# Engineering a minibinder against an SMI1/KNR4 family protein

The starting design was a 93-residue minibinder that laid its β-strands against a largely helical surface of an SMI1/KNR4 family protein from Hyphomicrobiales. All structures and effects on binding described here were computed, not measured in a laboratory.

Target sequence: MNTALGKHAGDLVKLLASKNGFYAFEAALHVFPSESKGNEIGLEDWNSKEGWVKDFEGMASNLFFFAEDIFGSQFCISGNGISVFDPETGNCELLCQNIESWAEIILEDFRVLTGFPLAHSWQRMHGKIRPGTRLIPKVPFVAGGEFAVENLFAIDSVAGMKQRANLAKQIRLLPDGAKIQFKIVD

Starting binder sequence: MSRIVTLDYDFEDTDDSVTIDYDPDEYDIDVDYDSDDDDVKIVVRKIRGLVAAKVKDKDDNLLARVFVDYDKDGPVIVLEDANGDELARVRKR

Co-folded model of the target and the binder:
């Protein structure tokens, strides 16, 4: 059982009851459904200790992942509220207090929070991405990869998380001061 | 020489104007909004290379929205009114 849900479980249930899993903003936002069905991965399978979460070796512990942006950054329930988990580094930063606030912020600032501008531009040039995929950088952003259509390619969501877990583990092994942390500027 | 992208705009129905400078090397946006009637707040949100700003009055009403869009030729500053209608856009050549 994922202990990160805690007091937020009821609010998550309400969100999924209104629409159980969906893509929004031209696939830039993906909210996972409660159950896996066909090729759609549900919340329990996505959060399974037997899936990509274990590849992060503790960096993804005590988090419950319920949505993702176009790059596969994860929106998750954490001990302090709703956070953004960066799969390139394994870092997690608090975004807001609860699911309701998260939904409001997404609607207000989706271009920043979901990566919509790049999702839109990439799909105009390459066609619609398939469900179950995300756009990740050929040169990782943490390594200086540019936010540009030509630096993005489509990959299966699970494979994309596993690939970046390897990067995050390598970054963790670097000397003190080499843990790269990205700050969200408000 | 400078890679700063600048958008200047004068609003039709007010004496308001805005100057937006975007630095594509640092992903930094600077918004200078001039209003005769109100003090304004500039709220910037930035996650890596994704940048947006909102201009709000003292009562927290949205006056304008700015964001950086991307196409095959690079970043574009886009200015929208409070209703989401595009007012202007500019790119560096």
């Amino acid at each position: 059982m994922n202990t990160a849900l805690g007091k937020h479980a009821g609010d998550l249930v309400k969100l999924l009851a209104s629409k159980n899993g969906f893509y929004a903003f031209e696939a830039a936002l993906h909210v996972f459904p409660s159950e896996s069905k066909g090729n759609e991965i549900g919340l329990e399978d996505w959060n399974s200790k037997e899936g990509w979460v274990k590849d992060f070796e503790g960096m993804a512990s005590n988090l419950f992942f319920f949505a993702e942006d176009i790059f596969g950054s994860q929106f998750c329930i954490s001990g302090n509220g709703i956070s953004v988990f960066d799969p390139e580094t394994g870092n997690c930063e608090l975004l807001c207090q609860n699911i309701e606030s998260w939904a409001e912020i997404i609607l207000e600032d989706f271009r920043v929070l979901t990566g919509f501008p790049l999702a839109h531009s990439w799909q105009r040039m390459h066609g619609k991405i398939r469900p179950g995929t995300r756009l990740i950088p050929k040169v990782p952003f943490v390594a200086g990869g540019e936010f540009a259509v030509e630096n993005l390619f489509a990959i299966d969501s699970v494979a994309g998380m596993k690939q970046r877990a390897n990067l995050a583990k390598q970054i963790r092994l670097l000397p003190d001061g080499a843990k790269i942390q990205f700050k969200i500027v408000d | 020489m400078s890679r700063i992208v600048t958008l200047d705009y004068d609003f039709e129905d007010t004496d308001d104007s805005v100057t937006i400078d975007y630095d594509p090397d640092e992903y930094d946006i600077d918004v200078d909004y001039d209003s005769d009637d109100d003090d304004v707040k500039i709220v910037v949100r930035k996650i890596r290379g994704l940048v947006a700003a909102k201009v709000k009055d003292k009562d927290d009403n949205l006056l304008a929205r700015v964001f950086v869009d991307y196409d095959k030729d690079g970043p574009v500053i886009v200015l929208e009114d409070a209703n989401g209608d595009e007012l202007a856009r500019v790119r560096k050549r």

The binder's Ile47 and Leu50 met at target Val112, while its Tyr70 rested on target Leu118 and its Arg48 reached from a loop to target Asp86, Phe141 and Phe147. Salt bridges also joined binder Arg45 and Lys54 to target Asp109, and binder Glu80 to target Arg111. Each mutant was made from the best binder so far, called the parent.

## 1. R65K

Binder Arg65, on strand 6, lay near another positive charge, target Arg111. With lysine, predicted affinity was essentially unchanged, and the parent was kept. Lys65 hydrogen-bonded to the backbone of target Glu108, but the mutation preserved the charge, which may explain its neutrality.

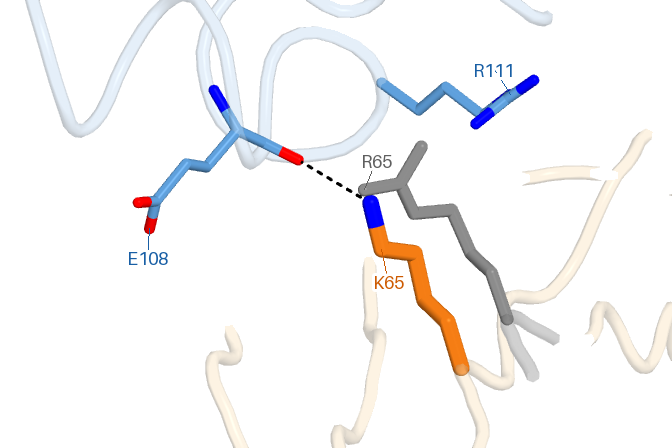
R65K near target Glu108 and Arg111, with the old side chain gray, the new one orange and target residues blue. Dashes in these pictures mark polar contacts in a single prediction; the discussion ignores those that don't recur across predictions.

## 2. K46L, I47Y, V51E and F67Q

In the parent, Ile47 contacted target Val112 and Leu113, Phe67 lay against target Arg111, and Lys46 and Val51 only grazed target Val112. The mutant was expected to be a weaker binder and was discarded. It could not be placed reliably on the target, and no single mutation could be blamed.

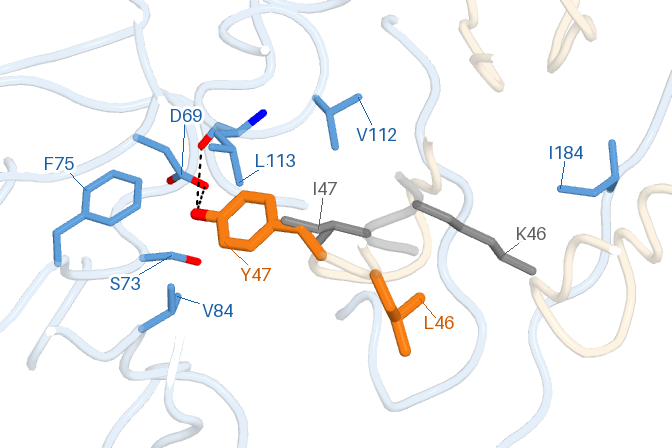
I47Y and K46L near target Phe75, Val84, Val112 and Leu113.

## 3. I47F

Binder Ile47, which touched target Val112 and Leu113 from strand 4, became phenylalanine. The modelled interface improved, and this mutant became the parent. Phe47 kept the contact with target Leu113 and reached Val84, while binder Arg45 gained target Leu113 and binder Leu50 gained target Gly115. The larger ring probably filled this hydrophobic patch more completely.

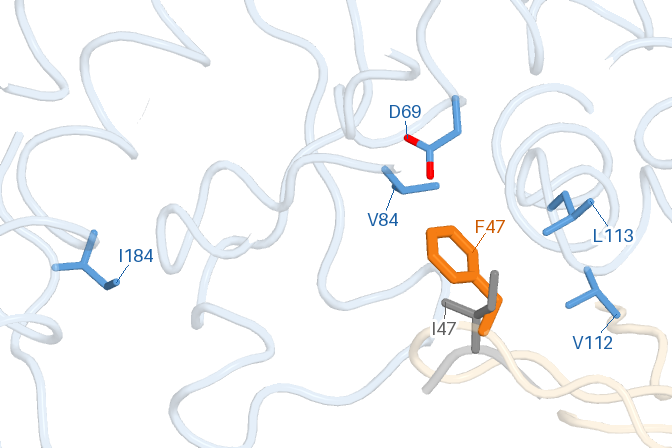
I47F among target Val84, Val112 and Leu113.

## 4. A52W

On strand 5, binder Ala52 made only marginal contact with target Val112. Tryptophan here was computed to be highly unfavorable and was rejected. No dependable binding geometry emerged, possibly because the bulky indole lacked room where a methyl group had fitted.

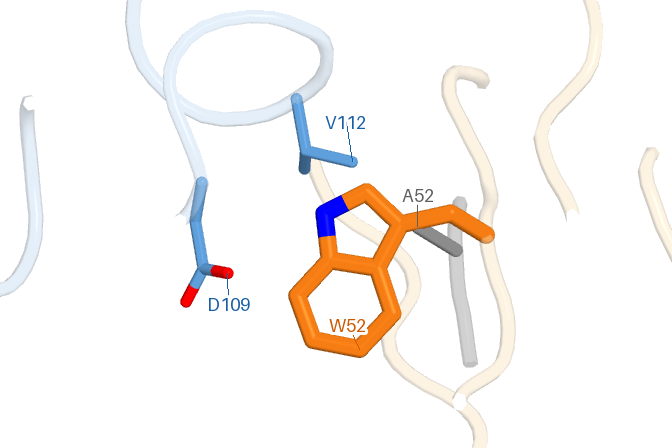
A52W beside target Asp109 and Val112.

## 5. R48Y

Tyrosine replaced binder Arg48, which in this parent hydrogen-bonded to target Ser73 and leaned on target Phe147. Predicted affinity was much lower, so arginine stayed. The mutant's position on the target was uncertain; a rigid ring may have been unable to follow the path of a flexible side chain.

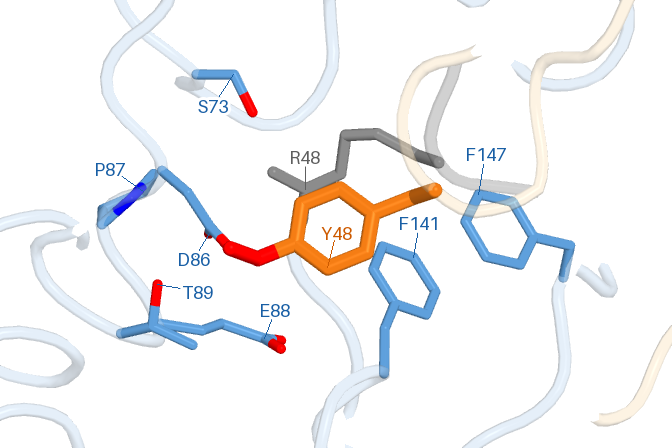
R48Y with target Ser73, Asp86, Phe141 and Phe147.

## 6. R45D

This mutation reversed the charge of binder Arg45, a strand 4 residue that paired with target Asp109 and lay across Val112 and Leu113. The computed effect was roughly neutral, and the parent stood. Asp45 faced the like charge of target Asp109, but binder Arg65 gained a salt bridge to target Glu108 and binder Leu50 reached target Pro117, perhaps in compensation.

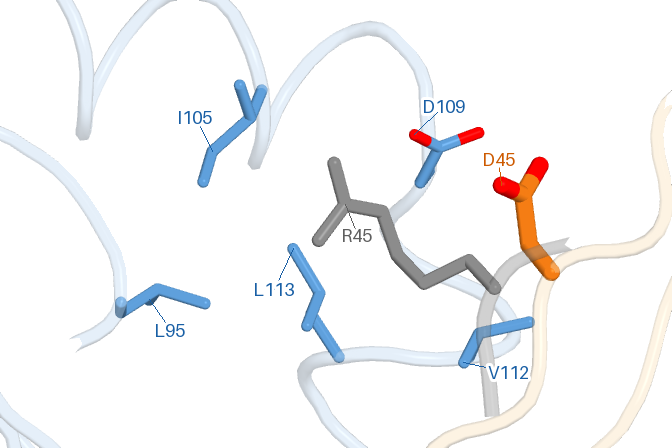
R45D near target Asp109, Val112 and Leu113.

## 7. R45F

Binder Arg45, the partner of target Asp109, was next exchanged for phenylalanine. The mutant was expected to bind about as well as the parent and was not adopted. Phe45 covered target Asp109, Val112 and Leu113 without the salt bridge, and binder Arg65 again paired with target Glu108. Both substitutions suggested that the bridge from position 45 was replaceable.

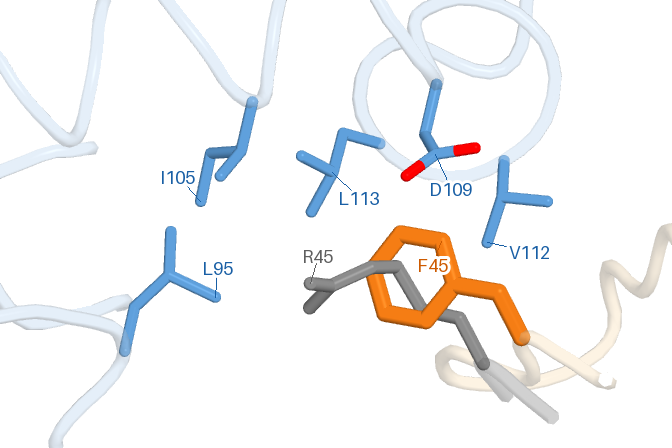
R45F near target Ile105, Asp109, Val112 and Leu113.

## 8. K46P, R48K, L50I and D69N

Binder Arg48 contacted target Ser73 and Phe147, and binder Leu50 sat on target Val112 and Gly115. The binder's Lys46 and Asp69 merely brushed target Val112 and Pro117, respectively. The modelled interface deteriorated sharply, and the set was dropped. No trustworthy contacts could be read. Proline, lacking a backbone NH, may have disturbed strand 4, although its effect was not isolated.

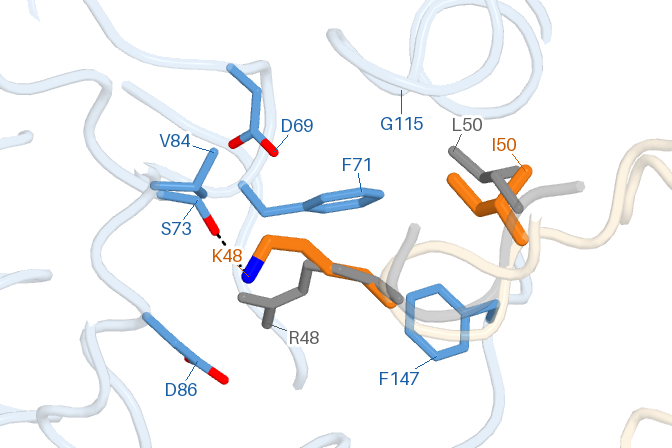
R48K and L50I with target Ser73, Asp86, Gly115 and Phe147.

## 9. Y70F

This mutation removed the hydroxyl from binder Tyr70, whose ring rested on target Pro117 and Leu118. Predicted affinity was higher, and Y70F joined I47F in the parent. Phe70 kept that packing, and its backbone hydrogen-bonded to target Ser121. The less polar ring may have settled better in this setting, but tyrosine had made the same bond in the starting design, so the contacts did not fully explain the gain.

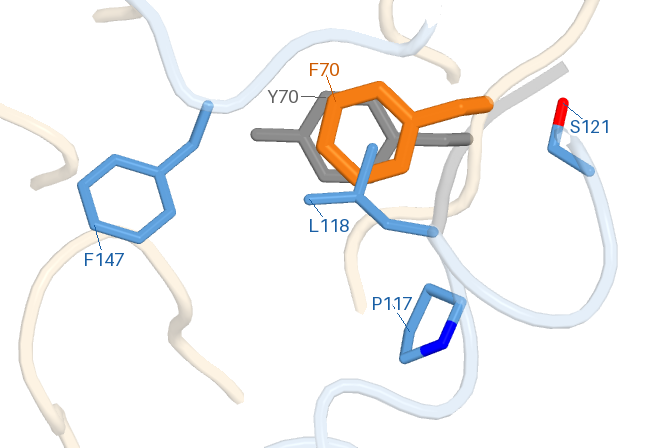
Y70F against target Pro117, Leu118 and Ser121.

## 10. L50R

Arginine replaced binder Leu50, the strand 5 residue covering target Val112 and Gly115. The change was computed to be unfavorable, and leucine remained. Yet Arg50 kept those contacts and added a salt bridge to target Asp69, packing against Phe71 and a hydrogen bond to the Val112 backbone. Meanwhile binder Arg48 lost its contact with target Phe147, hinting that the neighboring arginines interfered with each other.

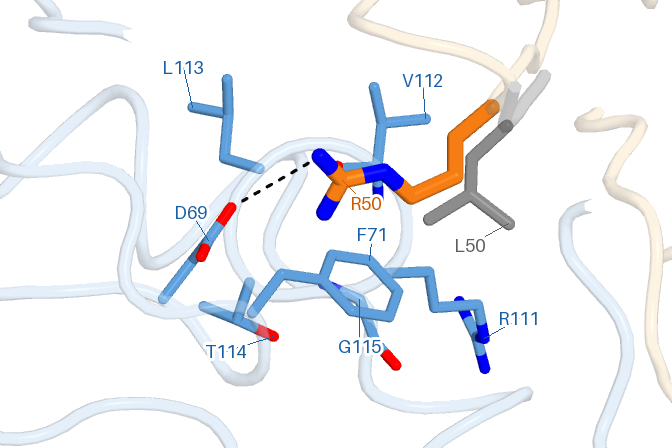
L50R with target Asp69, Phe71, Val112 and Gly115.

## 11. R48M

Binder Arg48 now formed a salt bridge with target Asp86, besides contacting Ser73 and Phe147. The methionine mutant was expected to be a weaker binder and was set aside. Met48 lay against target Phe141 and Phe147, but this nonpolar packing apparently did not repay the lost salt bridge and hydrogen bond.

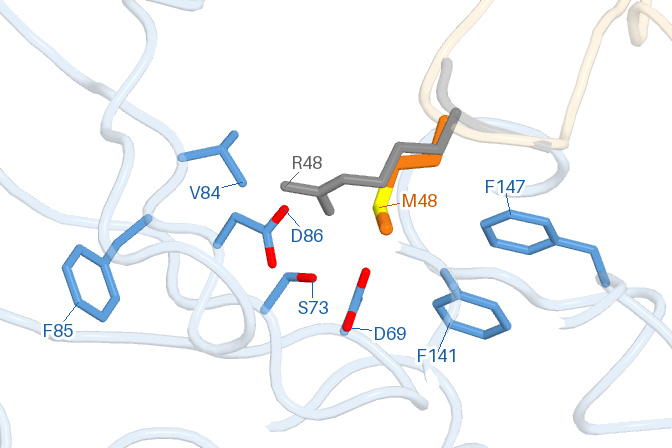
R48M with target Ser73, Asp86, Phe141 and Phe147.

## 12. L50V

Binder Leu50, in contact with target Val112 and Gly115, was shortened to valine. Predicted affinity fell steeply, and the parent was retained. The complex could not be modelled with confidence; a short, β-branched side chain may have lacked the necessary reach.

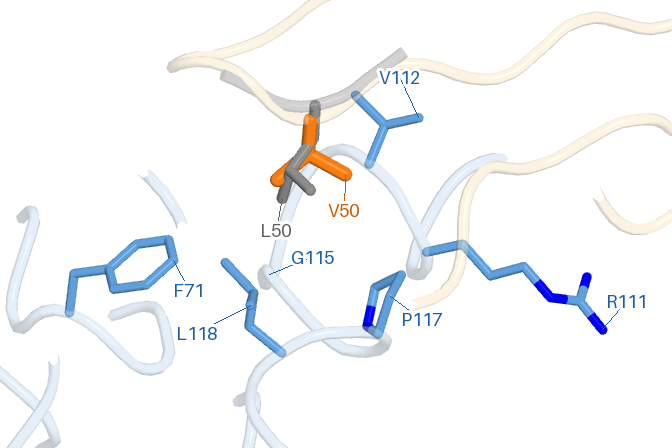
L50V near target Phe71, Val112 and Gly115.

## 13. F47Q, R48S, F67A and F70E

In the parent, Phe47 touched target Val84 and Leu113, and Arg48 engaged target Ser73, Asp86 and Phe147. Binder Phe67 lay on target Arg111, and binder Phe70 on target Pro117 and Leu118. The combination was computed to be strongly unfavorable and was not kept. It gave no credible bound arrangement, plausibly because so much aromatic surface vanished at once, though the individual effects could not be separated.

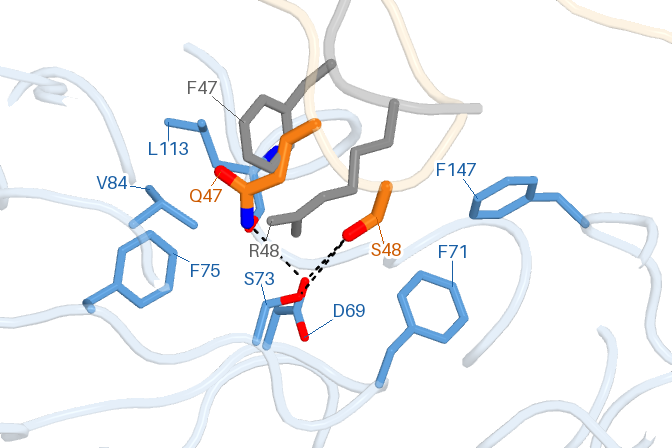
R48S and F47Q with target Ser73, Val84, Leu113 and Phe147.

## 14. E80S

Serine replaced binder Glu80, which formed a salt bridge from strand 7 to target Arg111. Predicted affinity hardly moved, and the parent kept its glutamate. Ser80 made no persistent contact with the target, suggesting that the bridge had contributed little, as is common for ion pairs exposed to water.

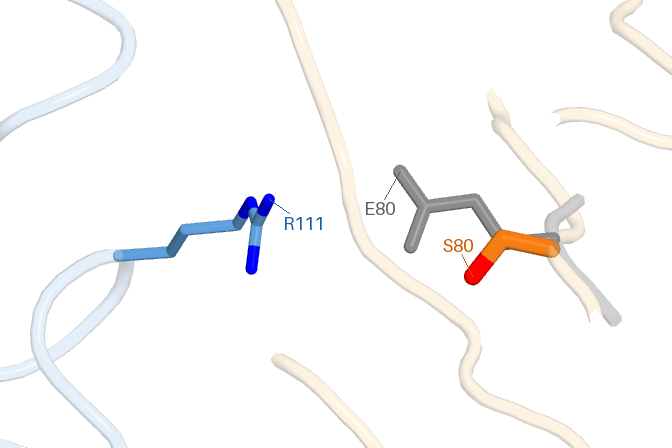
E80S beside target Arg111.

## 15. Y27K, R48M, L50R and F70Y

Binder Tyr27, on strand 3, lay against target Phe147 and hydrogen-bonded to its backbone. The parent's Arg48 paired with target Asp86, its Leu50 covered target Val112 and Gly115, and its Phe70 rested on target Pro117 and Leu118. The modelled interface improved greatly, and the mutant became the parent.

Arg50 again formed a salt bridge with target Asp69, hydrogen-bonded to the Val112 backbone and contacted Phe71. It also touched target Phe147, as did binder Lys27 and Tyr70. Met48 settled on target Val84 and Asp86. Elsewhere, binder Phe47 gained target Phe75 and Leu95, and binder Arg3 paired with target Glu146.

R48M and L50R had each been unfavorable alone, and F70Y undid an earlier gain, so the effects evidently depended on context. Perhaps methionine at 48 let Arg50 engage the target without a competing positive neighbor. Because Y27K and F70Y came along, that pair could not be given sole credit.

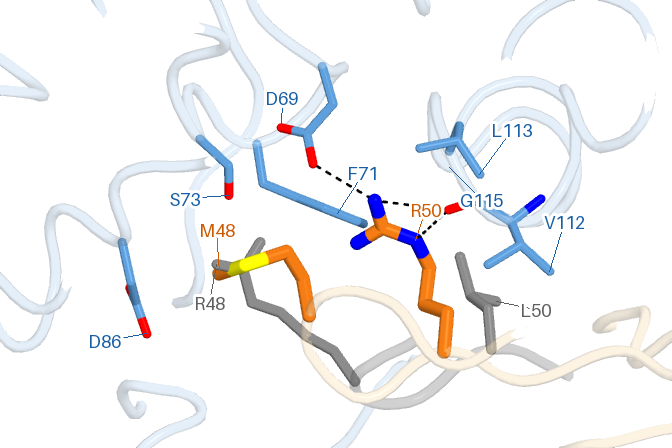
L50R and R48M with target Asp69, Phe71, Asp86 and Val112.

## 16. V5I

Binder Val5, on strand 1, had no lasting contact with the target. Isoleucine was computed to be about neutral and was not carried forward. Ile5 likewise stayed clear of the interface, which probably explained the indifference.

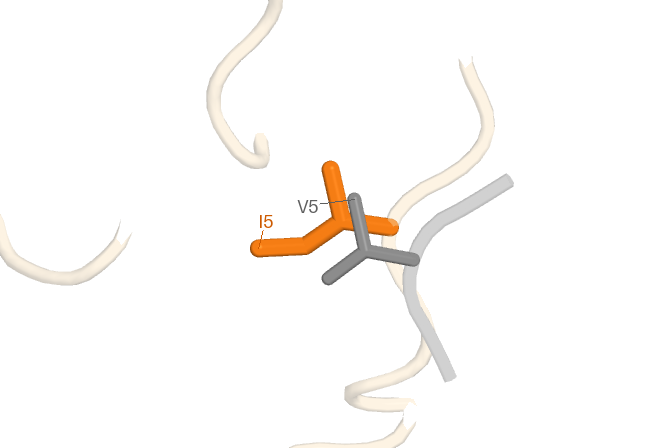
V5I, with no target residue close enough to be drawn.

## The final design and its lessons

The best design was mutant 15, expected to be a much stronger binder than the start, with a confidently predicted interface. It carried Y27K, I47F, R48M and L50R, position 70 having returned to tyrosine.

Final binder sequence: MSRIVTLDYDFEDTDDSVTIDYDPDEKDIDVDYDSDDDDVKIVVRKFMGRVAAKVKDKDDNLLARVFVDYDKDGPVIVLEDANGDELARVRKR

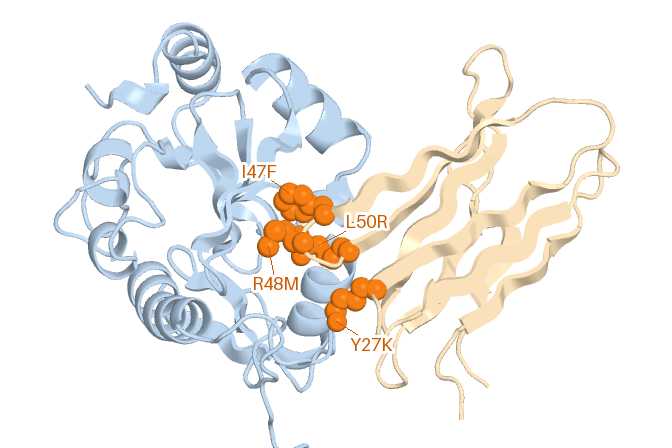
The final complex, with the target pale blue, the binder pale orange and side chains that differ from the start shown as orange spheres.

The predictions favored an interface centered on binder positions 47, 48 and 50. Phenylalanine at 47 suited the hydrophobic patch of target Phe75, Val84, Leu95, Val112 and Leu113. Positions 48 and 50 appeared to work as a pair, with one arginine and one flexible nonpolar residue. Met48 with Arg50, reaching target Asp69, did best, in the company of Lys27 and Tyr70. An aromatic ring at 70 covered target Pro117 and Leu118, whereas the salt bridges from binder positions 45 and 80 could each be lost at little predicted cost.

The predictions disfavored tryptophan at binder position 52, tyrosine at 48, valine at 50, and either R48M or L50R introduced alone.